The target is a penicillin-binding transpeptidase domain-containing protein from Bacillaceae.

Target sequence: QSLPYAVAGKSGTAETGKTFHNEELINKWFAGYFPADAPRYALVVVELDCPGSLTVTNDVFYDLVQKIYEFDNRDRN

Starting nanobody, numbered sequentially along its chain: EVQLVESGGGLVQTGGSLRLSCTASGSLSSLNNMGWYRQVPGTQYELVAGILLFDRTKYEDSVKGRFTISRDNAKNTLYLQMNSLKPEDTGMYYCAGHNFRTASNSWGQGTQVTVSS

Co-folded model of the target and the binder:
């Protein structure tokens, strides 16, 4: 994954024991800090009771890192 | 609670097109991740196409390039455009959604798609 800030992060998936139309519902999270070598931000993304096929946790985390970078760099003057 | 109602299914010849619609009783924007599932009776539901947060889309490999998912929050409707239909696309198609805030899931009643050779 090519990101403008280097991220130190971890993800996880927990089974809930619940189903929804025969698909297992999961809790999925990604937590990290960036820039990894000089942290300025901590970010956690969580999806709760979500069908596994519809989860997007990691991609959302990475998209938010990109957006934060773009915000930080919008007015360089 | 958001209720979902699918429409647009029917009988179509191989190579034909259909557009499925899914209309919400409440605000569609409350469903952050949405998708279309399909099932041939006696089989597992499979996600055909999803439209997820930040308009990120995903598709089952067998439909890539032929199907397009989209949503129009102003019209309170999720769409699936199905082109170049094949007999193996036959099945019951369900609209589904997940609300991040309440951690709740919605599922429609289904609309039948039948593709004849």

All structures here, and all gains, losses and ties, are computed rather than measured.

## Step 1: Ser104Thr

Q: The binder's Ser104, in CDR3, has no lasting contact with the target. What does Ser104Thr do?

A: The variant ranks about level with the starting design, which remains the current lead. Threonine adds a methyl group but finds no steady partner either.

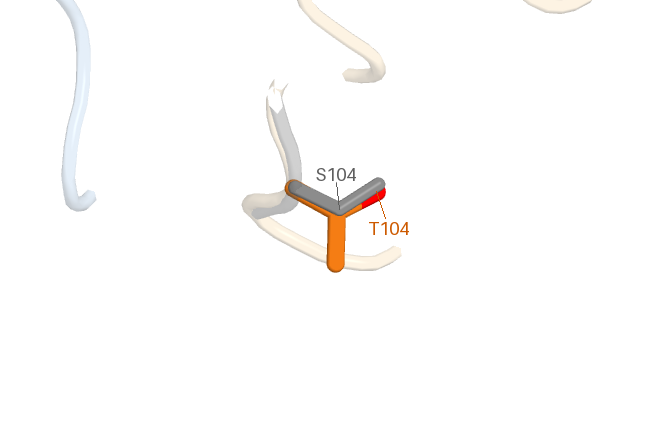
Ser104Thr, old side chain gray and new orange, with no target residue (blue in other close-ups) near enough to draw. These views use one predicted model apiece and draw its polar contacts as dashes; only those that persist from model to model count as bonds in the text.

## Step 2: Leu28Ile

Q: Leu28 in CDR1 also lacks a steady target contact. Does Leu28Ile matter?

A: Predicted binding is essentially unchanged, and leucine stays. Isoleucine likewise fails to engage the target.

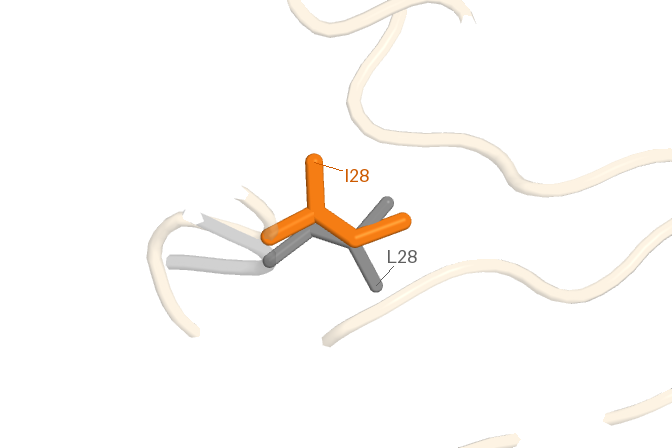
Leu28Ile, with no target residue close enough to show.

## Step 3: Leu52Arg

Q: Leu52 in CDR2 rests against the target's Leu54 and Val56. How does Leu52Arg fare?

A: It ties with the current lead and is not kept. Arginine retains the Val56 contact and trades Leu54 for a salt bridge to target Asp59. Binder Arg56 gains packing against target Asp63, while binder Tyr37 loses its hydrogen bond to target Glu23. These changes may cancel out.

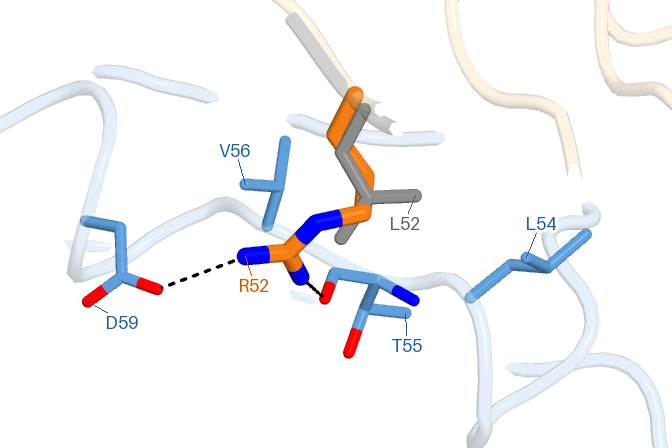
Leu52Arg beside target Leu54, Val56 and Asp59.

## Step 4: Asn33Ala/Leu52Tyr/Asn105His

Q: Asn33 in CDR1 hydrogen-bonds to target Glu47 and the Leu54 backbone, and Leu52 touches target Leu54 and Val56. Asn105 in CDR3 meets target Phe20 and Pro51 and bonds to the Asp49 backbone. What follows from Asn33Ala/Leu52Tyr/Asn105His?

A: The variant ranks lower and is dropped. It cannot be placed reliably on the target. Losing Asn33's amide may contribute, but no mutation is isolated.

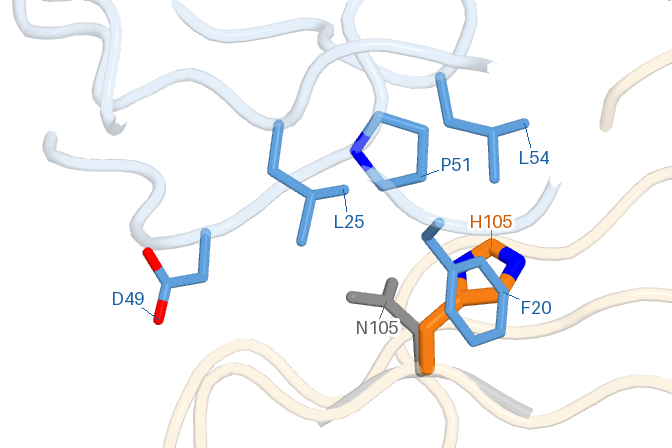
Asn105His, overlaid on the earlier pose, near target Phe20, Asp49 and Pro51.

## Step 5: Leu53Met

Q: Leu53 in CDR2 leans on Val60 in a target helix. What comes of Leu53Met?

A: The ranking holds steady, so the lead is unchanged. Methionine keeps that contact, suggesting some latitude in hydrophobic shape, although binder Leu52 no longer reaches target Leu54.

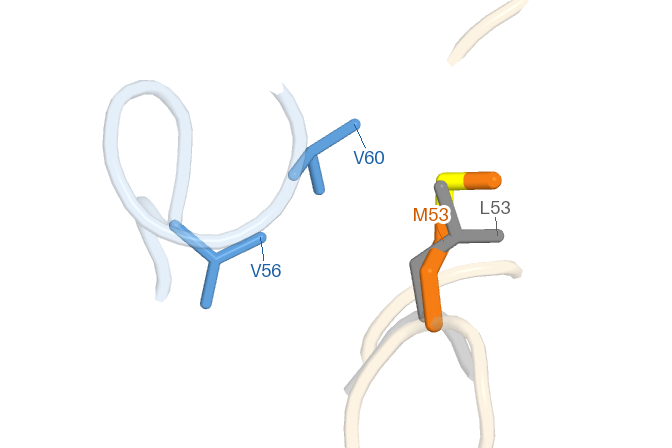
Leu53Met with target Val56 and Val60.

## Step 6: Phe100Tyr

Q: Phe100 in CDR3 lies against target Glu47. What is the effect of Phe100Tyr?

A: The modelled interaction is about as strong as before, and the mutation is not adopted. Tyrosine keeps the packing and adds a hydrogen bond to Glu47, while binder Leu52 loses target Leu54. The new bond may merely replace one with water.

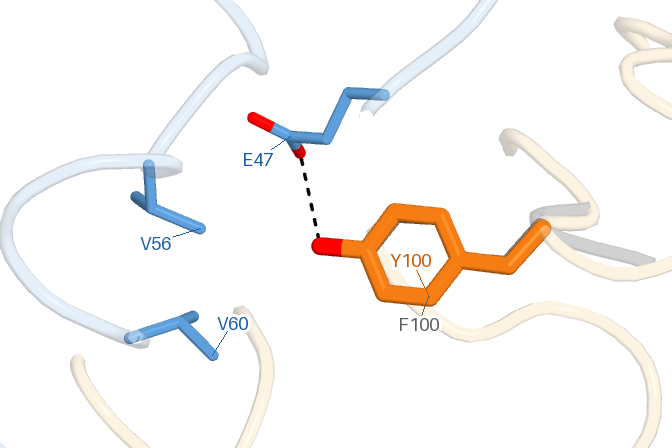
Phe100Tyr with target Glu47, Val56 and Val60.

## Step 7: Asn33Leu/Leu53His/Ala103Phe

Q: Asn33 bonds to target Glu47 and Leu54, Leu53 touches target Val60, and Ala103 in CDR3 touches target Leu48. How does Asn33Leu/Leu53His/Ala103Phe compare?

A: It is a poorer predicted binder, with uncertain placement, and is set aside. Lost hydrogen bonds, a polar ring beside Val60 or crowding near Leu48 could each be responsible.

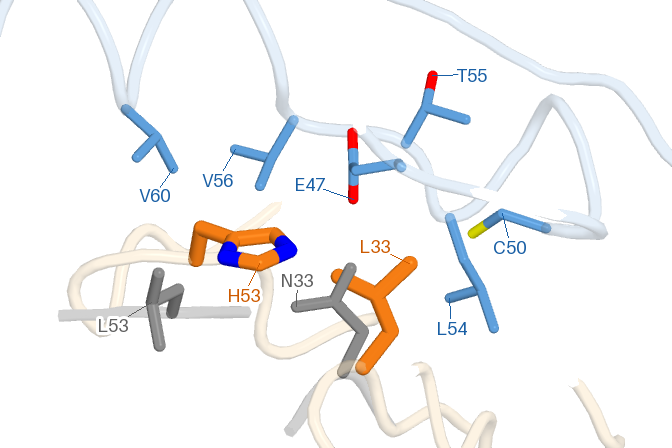
Asn33Leu/Leu53His, overlaid on the earlier pose, with target Glu47, Leu54 and Val60.

## Step 8: His98Asp/Phe100Glu/Ser106Ala

Q: In CDR3, His98 bonds to the target's Leu48 backbone and contacts its Cys50, Phe100 meets target Glu47, and Ser106 grazes target Phe20. What about His98Asp/Phe100Glu/Ser106Ala?

A: The set is predicted to impair binding greatly and is discarded. No dependable pose emerges. Two new carboxylates near target Glu47 and Asp49 plausibly cause repulsion.

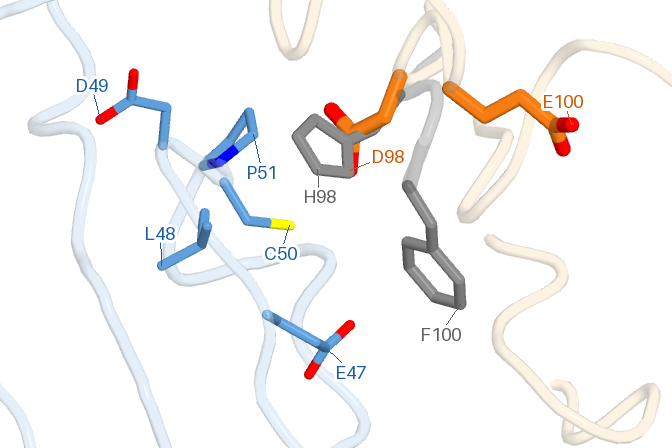
His98Asp/Phe100Glu, overlaid on the earlier pose, along target Glu47 to Pro51.

## Step 9: Leu52Phe/Leu53Ile/Lys58Ile

Q: In CDR2, Leu52 touches target Leu54 and Val56, Leu53 touches target Val60, and Lys58 bonds to the target's Ser53 backbone. What does Leu52Phe/Leu53Ile/Lys58Ile do?

A: It ranks far higher and becomes the current lead. Phe52 and Ile53 keep the same partners, while Ile58 has no steady one. Binder Asn33 gains packing against target Leu54, and binder Tyr37 loses its contacts with target Glu23 and Leu54. The new side chains may fit the hydrophobic patch more snugly, but the contacts do not explain so large a gain, and no single mutation can take the credit.

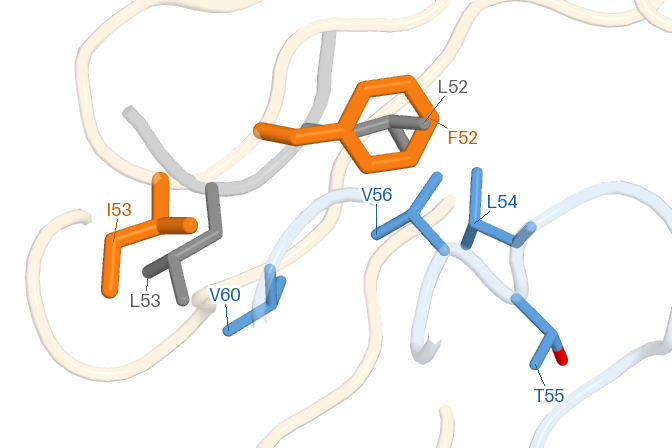
Leu52Phe/Leu53Ile with target Leu54, Val56 and Val60.

## Step 10: Gly35Trp/Ile53Arg/His98Ile

Q: Gly35 in CDR1 just brushes target Leu54, Ile53 meets target Val60, and His98 engages target Leu48 and Cys50. Where does Gly35Trp/Ile53Arg/His98Ile rank?

A: Far lower than the current lead, which stands. Its contacts cannot be assigned reliably. Bulk replacing glycine, charge beside Val60 and the loss of histidine's hydrogen bond are all possible causes.

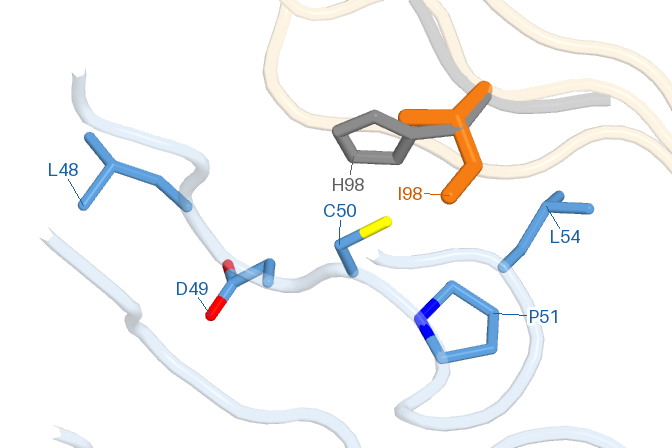
His98Ile, overlaid on the earlier pose, near target Leu48 and Cys50.

## Step 11: Gly35Met

Q: Gly35 has only that glancing contact with target Leu54. What happens with Gly35Met alone?

A: The modelled interaction gets much weaker, so glycine stays. The binder has no well-defined pose, perhaps because there is little room here for a side chain.

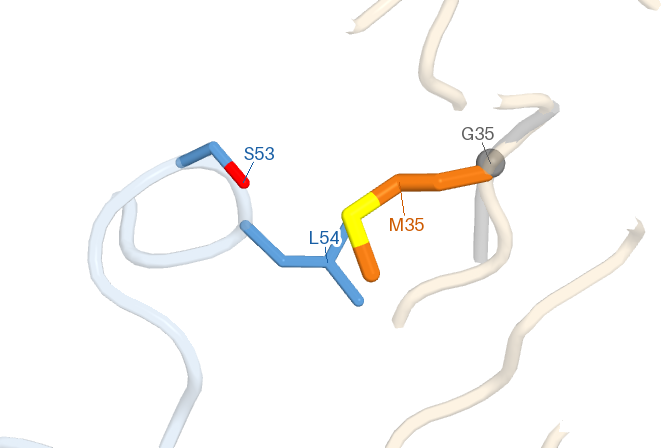
Gly35Met beside target Ser53 and Leu54.

## Step 12: Phe100Pro

Q: Phe100 still rests against target Glu47. How does Phe100Pro fare?

A: It is predicted to improve binding and joins the current lead. Proline makes no steady target contact, but binder Arg56 gains a salt bridge to target Asp59, one also seen in the starting design. Proline restricts the backbone and may hold CDR3 in a suitable shape, which neither aromatic residue would enforce.

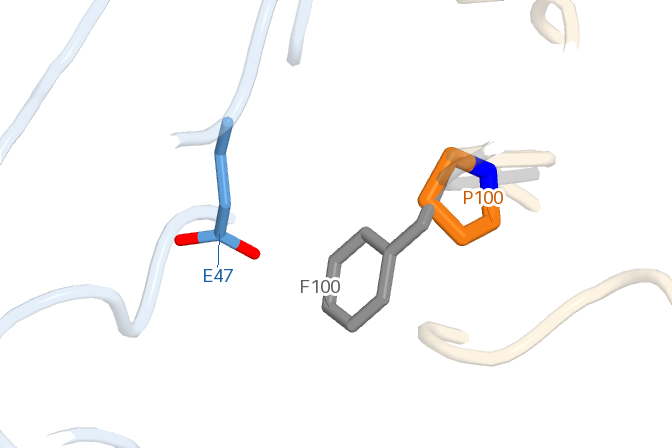
Phe100Pro near target Glu47.

## Step 13: Phe52Trp

Q: Phe52 sits against target Leu54 and Val56. What does Phe52Trp bring?

A: A much poorer predicted binder, which is not kept. Its placement is uncertain. The rigid double ring may be too wide for a site that accommodates leucine, phenylalanine or flexible arginine.

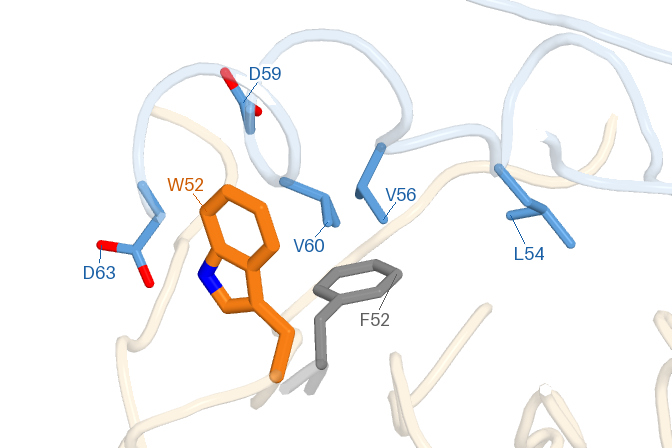
Phe52Trp among target Leu54, Val56, Asp59 and Val60.

## Step 14: Phe52Arg/Asp55Arg/Ala103Gly

Q: Phe52 contacts target Leu54 and Val56, Asp55 in CDR2 has no steady partner, and Ala103 touches target Leu48. What results from Phe52Arg/Asp55Arg/Ala103Gly?

A: The variant ranks far lower and is dropped, with no trustworthy pose. Arginine matched leucine in step 3, but here it replaces phenylalanine, and Ala103 also loses its methyl group. Lost packing may outweigh any attraction to target Asp59 and Asp63.

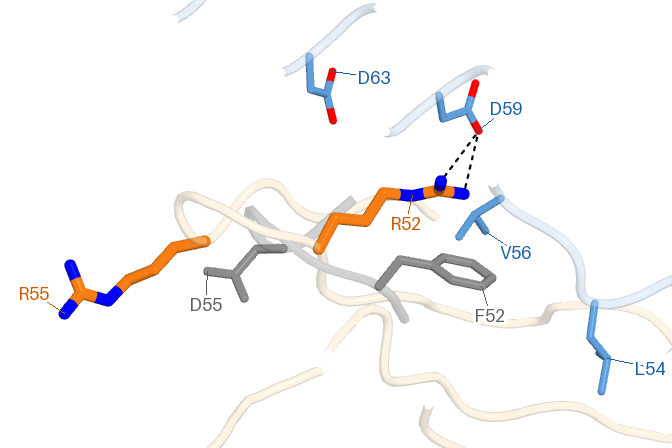
Phe52Arg/Asp55Arg with target Leu54, Val56, Asp59 and Asp63.

## Step 15: His98Phe

Q: His98 bonds to the target's Leu48 backbone and lies against its Cys50. What is the effect of His98Phe?

A: Predicted binding is sharply impaired, and histidine stays. The pose is unresolved. Phenylalanine has no ring nitrogen for that hydrogen bond, a likely loss that also fits the aspartate and isoleucine variants.

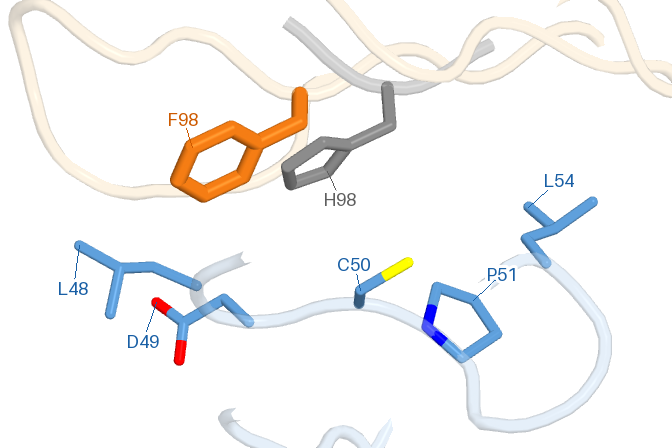
His98Phe near target Leu48, Asp49 and Cys50.

## Step 16: Phe52Met/Ile58Lys/Pro100Phe

Q: Phe52 touches target Leu54 and Val56, Ile58 only skims target Ser53, and Pro100 has no lasting contact. How does Phe52Met/Ile58Lys/Pro100Phe compare?

A: The modelled interaction gets far weaker, and the lead stands. Met52 keeps both partners, Lys58 bonds to the backbone of target Ser53 and Thr55, and Phe100 has no steady contact. The added hydrogen bonds apparently cannot offset what is lost, possibly ring packing and loop rigidity.

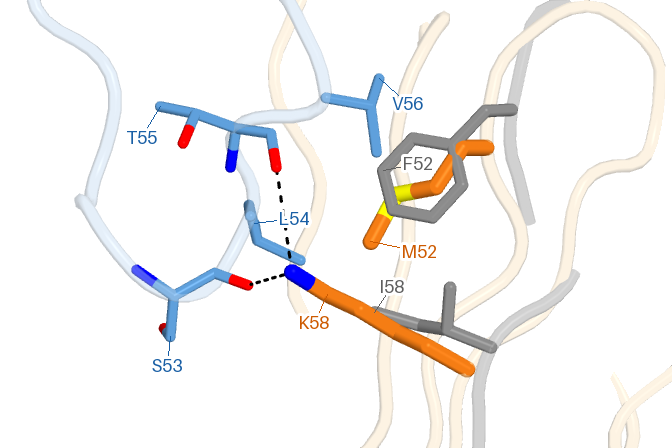
Phe52Met/Ile58Lys along target Ser53 to Val56.

## Step 17: Gly35Asp/Phe52Ile/Asn105Gln

Q: Gly35 grazes target Leu54, Phe52 meets target Leu54 and Val56, and Asn105 engages target Phe20, Asp49 and Pro51. What does Gly35Asp/Phe52Ile/Asn105Gln do?

A: It ranks far lower and is not carried forward. No reliable pose is found. Crowding at position 35 would echo step 11, though the lost ring or longer amide could also matter.

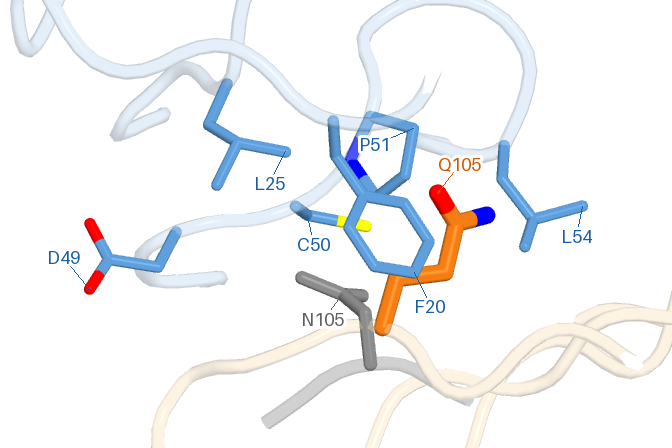
Asn105Gln, overlaid on the earlier pose, with target Phe20, Asp49 and Pro51.

## The resulting design

The best design carries Leu52Phe/Leu53Ile/Lys58Ile/Phe100Pro. It ranks far higher than the start, and its interface is predicted with moderate confidence.

Final sequence: EVQLVESGGGLVQTGGSLRLSCTASGSLSSLNNMGWYRQVPGTQYELVAGIFIFDRTIYEDSVKGRFTISRDNAKNTLYLQMNSLKPEDTGMYYCAGHNPRTASNSWGQGTQVTVSS

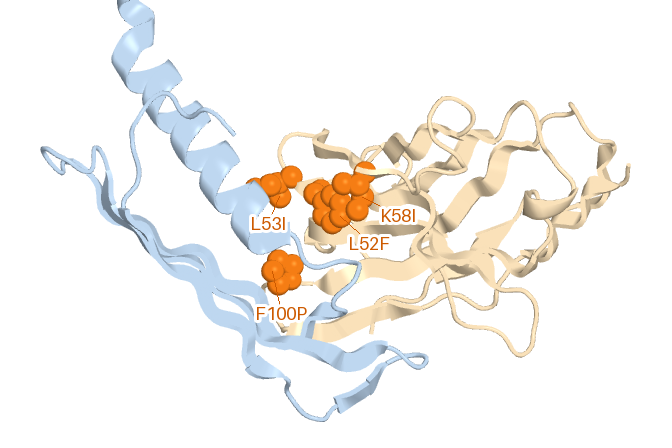
The final complex, target pale blue and binder pale orange, with the mutated side chains as orange spheres.

The predictions favor a hydrophobic CDR2, with Phe52 against target Leu54 and Val56, and Ile53 against target Val60. These arrive together with Ile58, so the evidence supports the three as a set. In CDR3, the predictions favor His98 for bonding to the target's Leu48 backbone, and proline at 100, probably for loop shape.

Other binder contacts persist without being tested singly. Phe54 lies along target Asp63, Leu64 and Lys67, and positively charged Arg56 pairs with target Asp59 and Asp63. The amides Asn33 and Asn105 supply hydrogen bonds, and small Ala103 meets target Leu48. From the framework, Tyr37, Tyr45, Leu47 and Trp107 cover target Phe20, His21, Ser53 and Leu54.

The predictions argue against replacing the binder's Gly35 or His98, enlarging position 52 to tryptophan and, less certainly, placing acidic side chains near target Glu47 and Asp49. Overall, they appear to favor close fit over extra hydrogen bonds or salt bridges.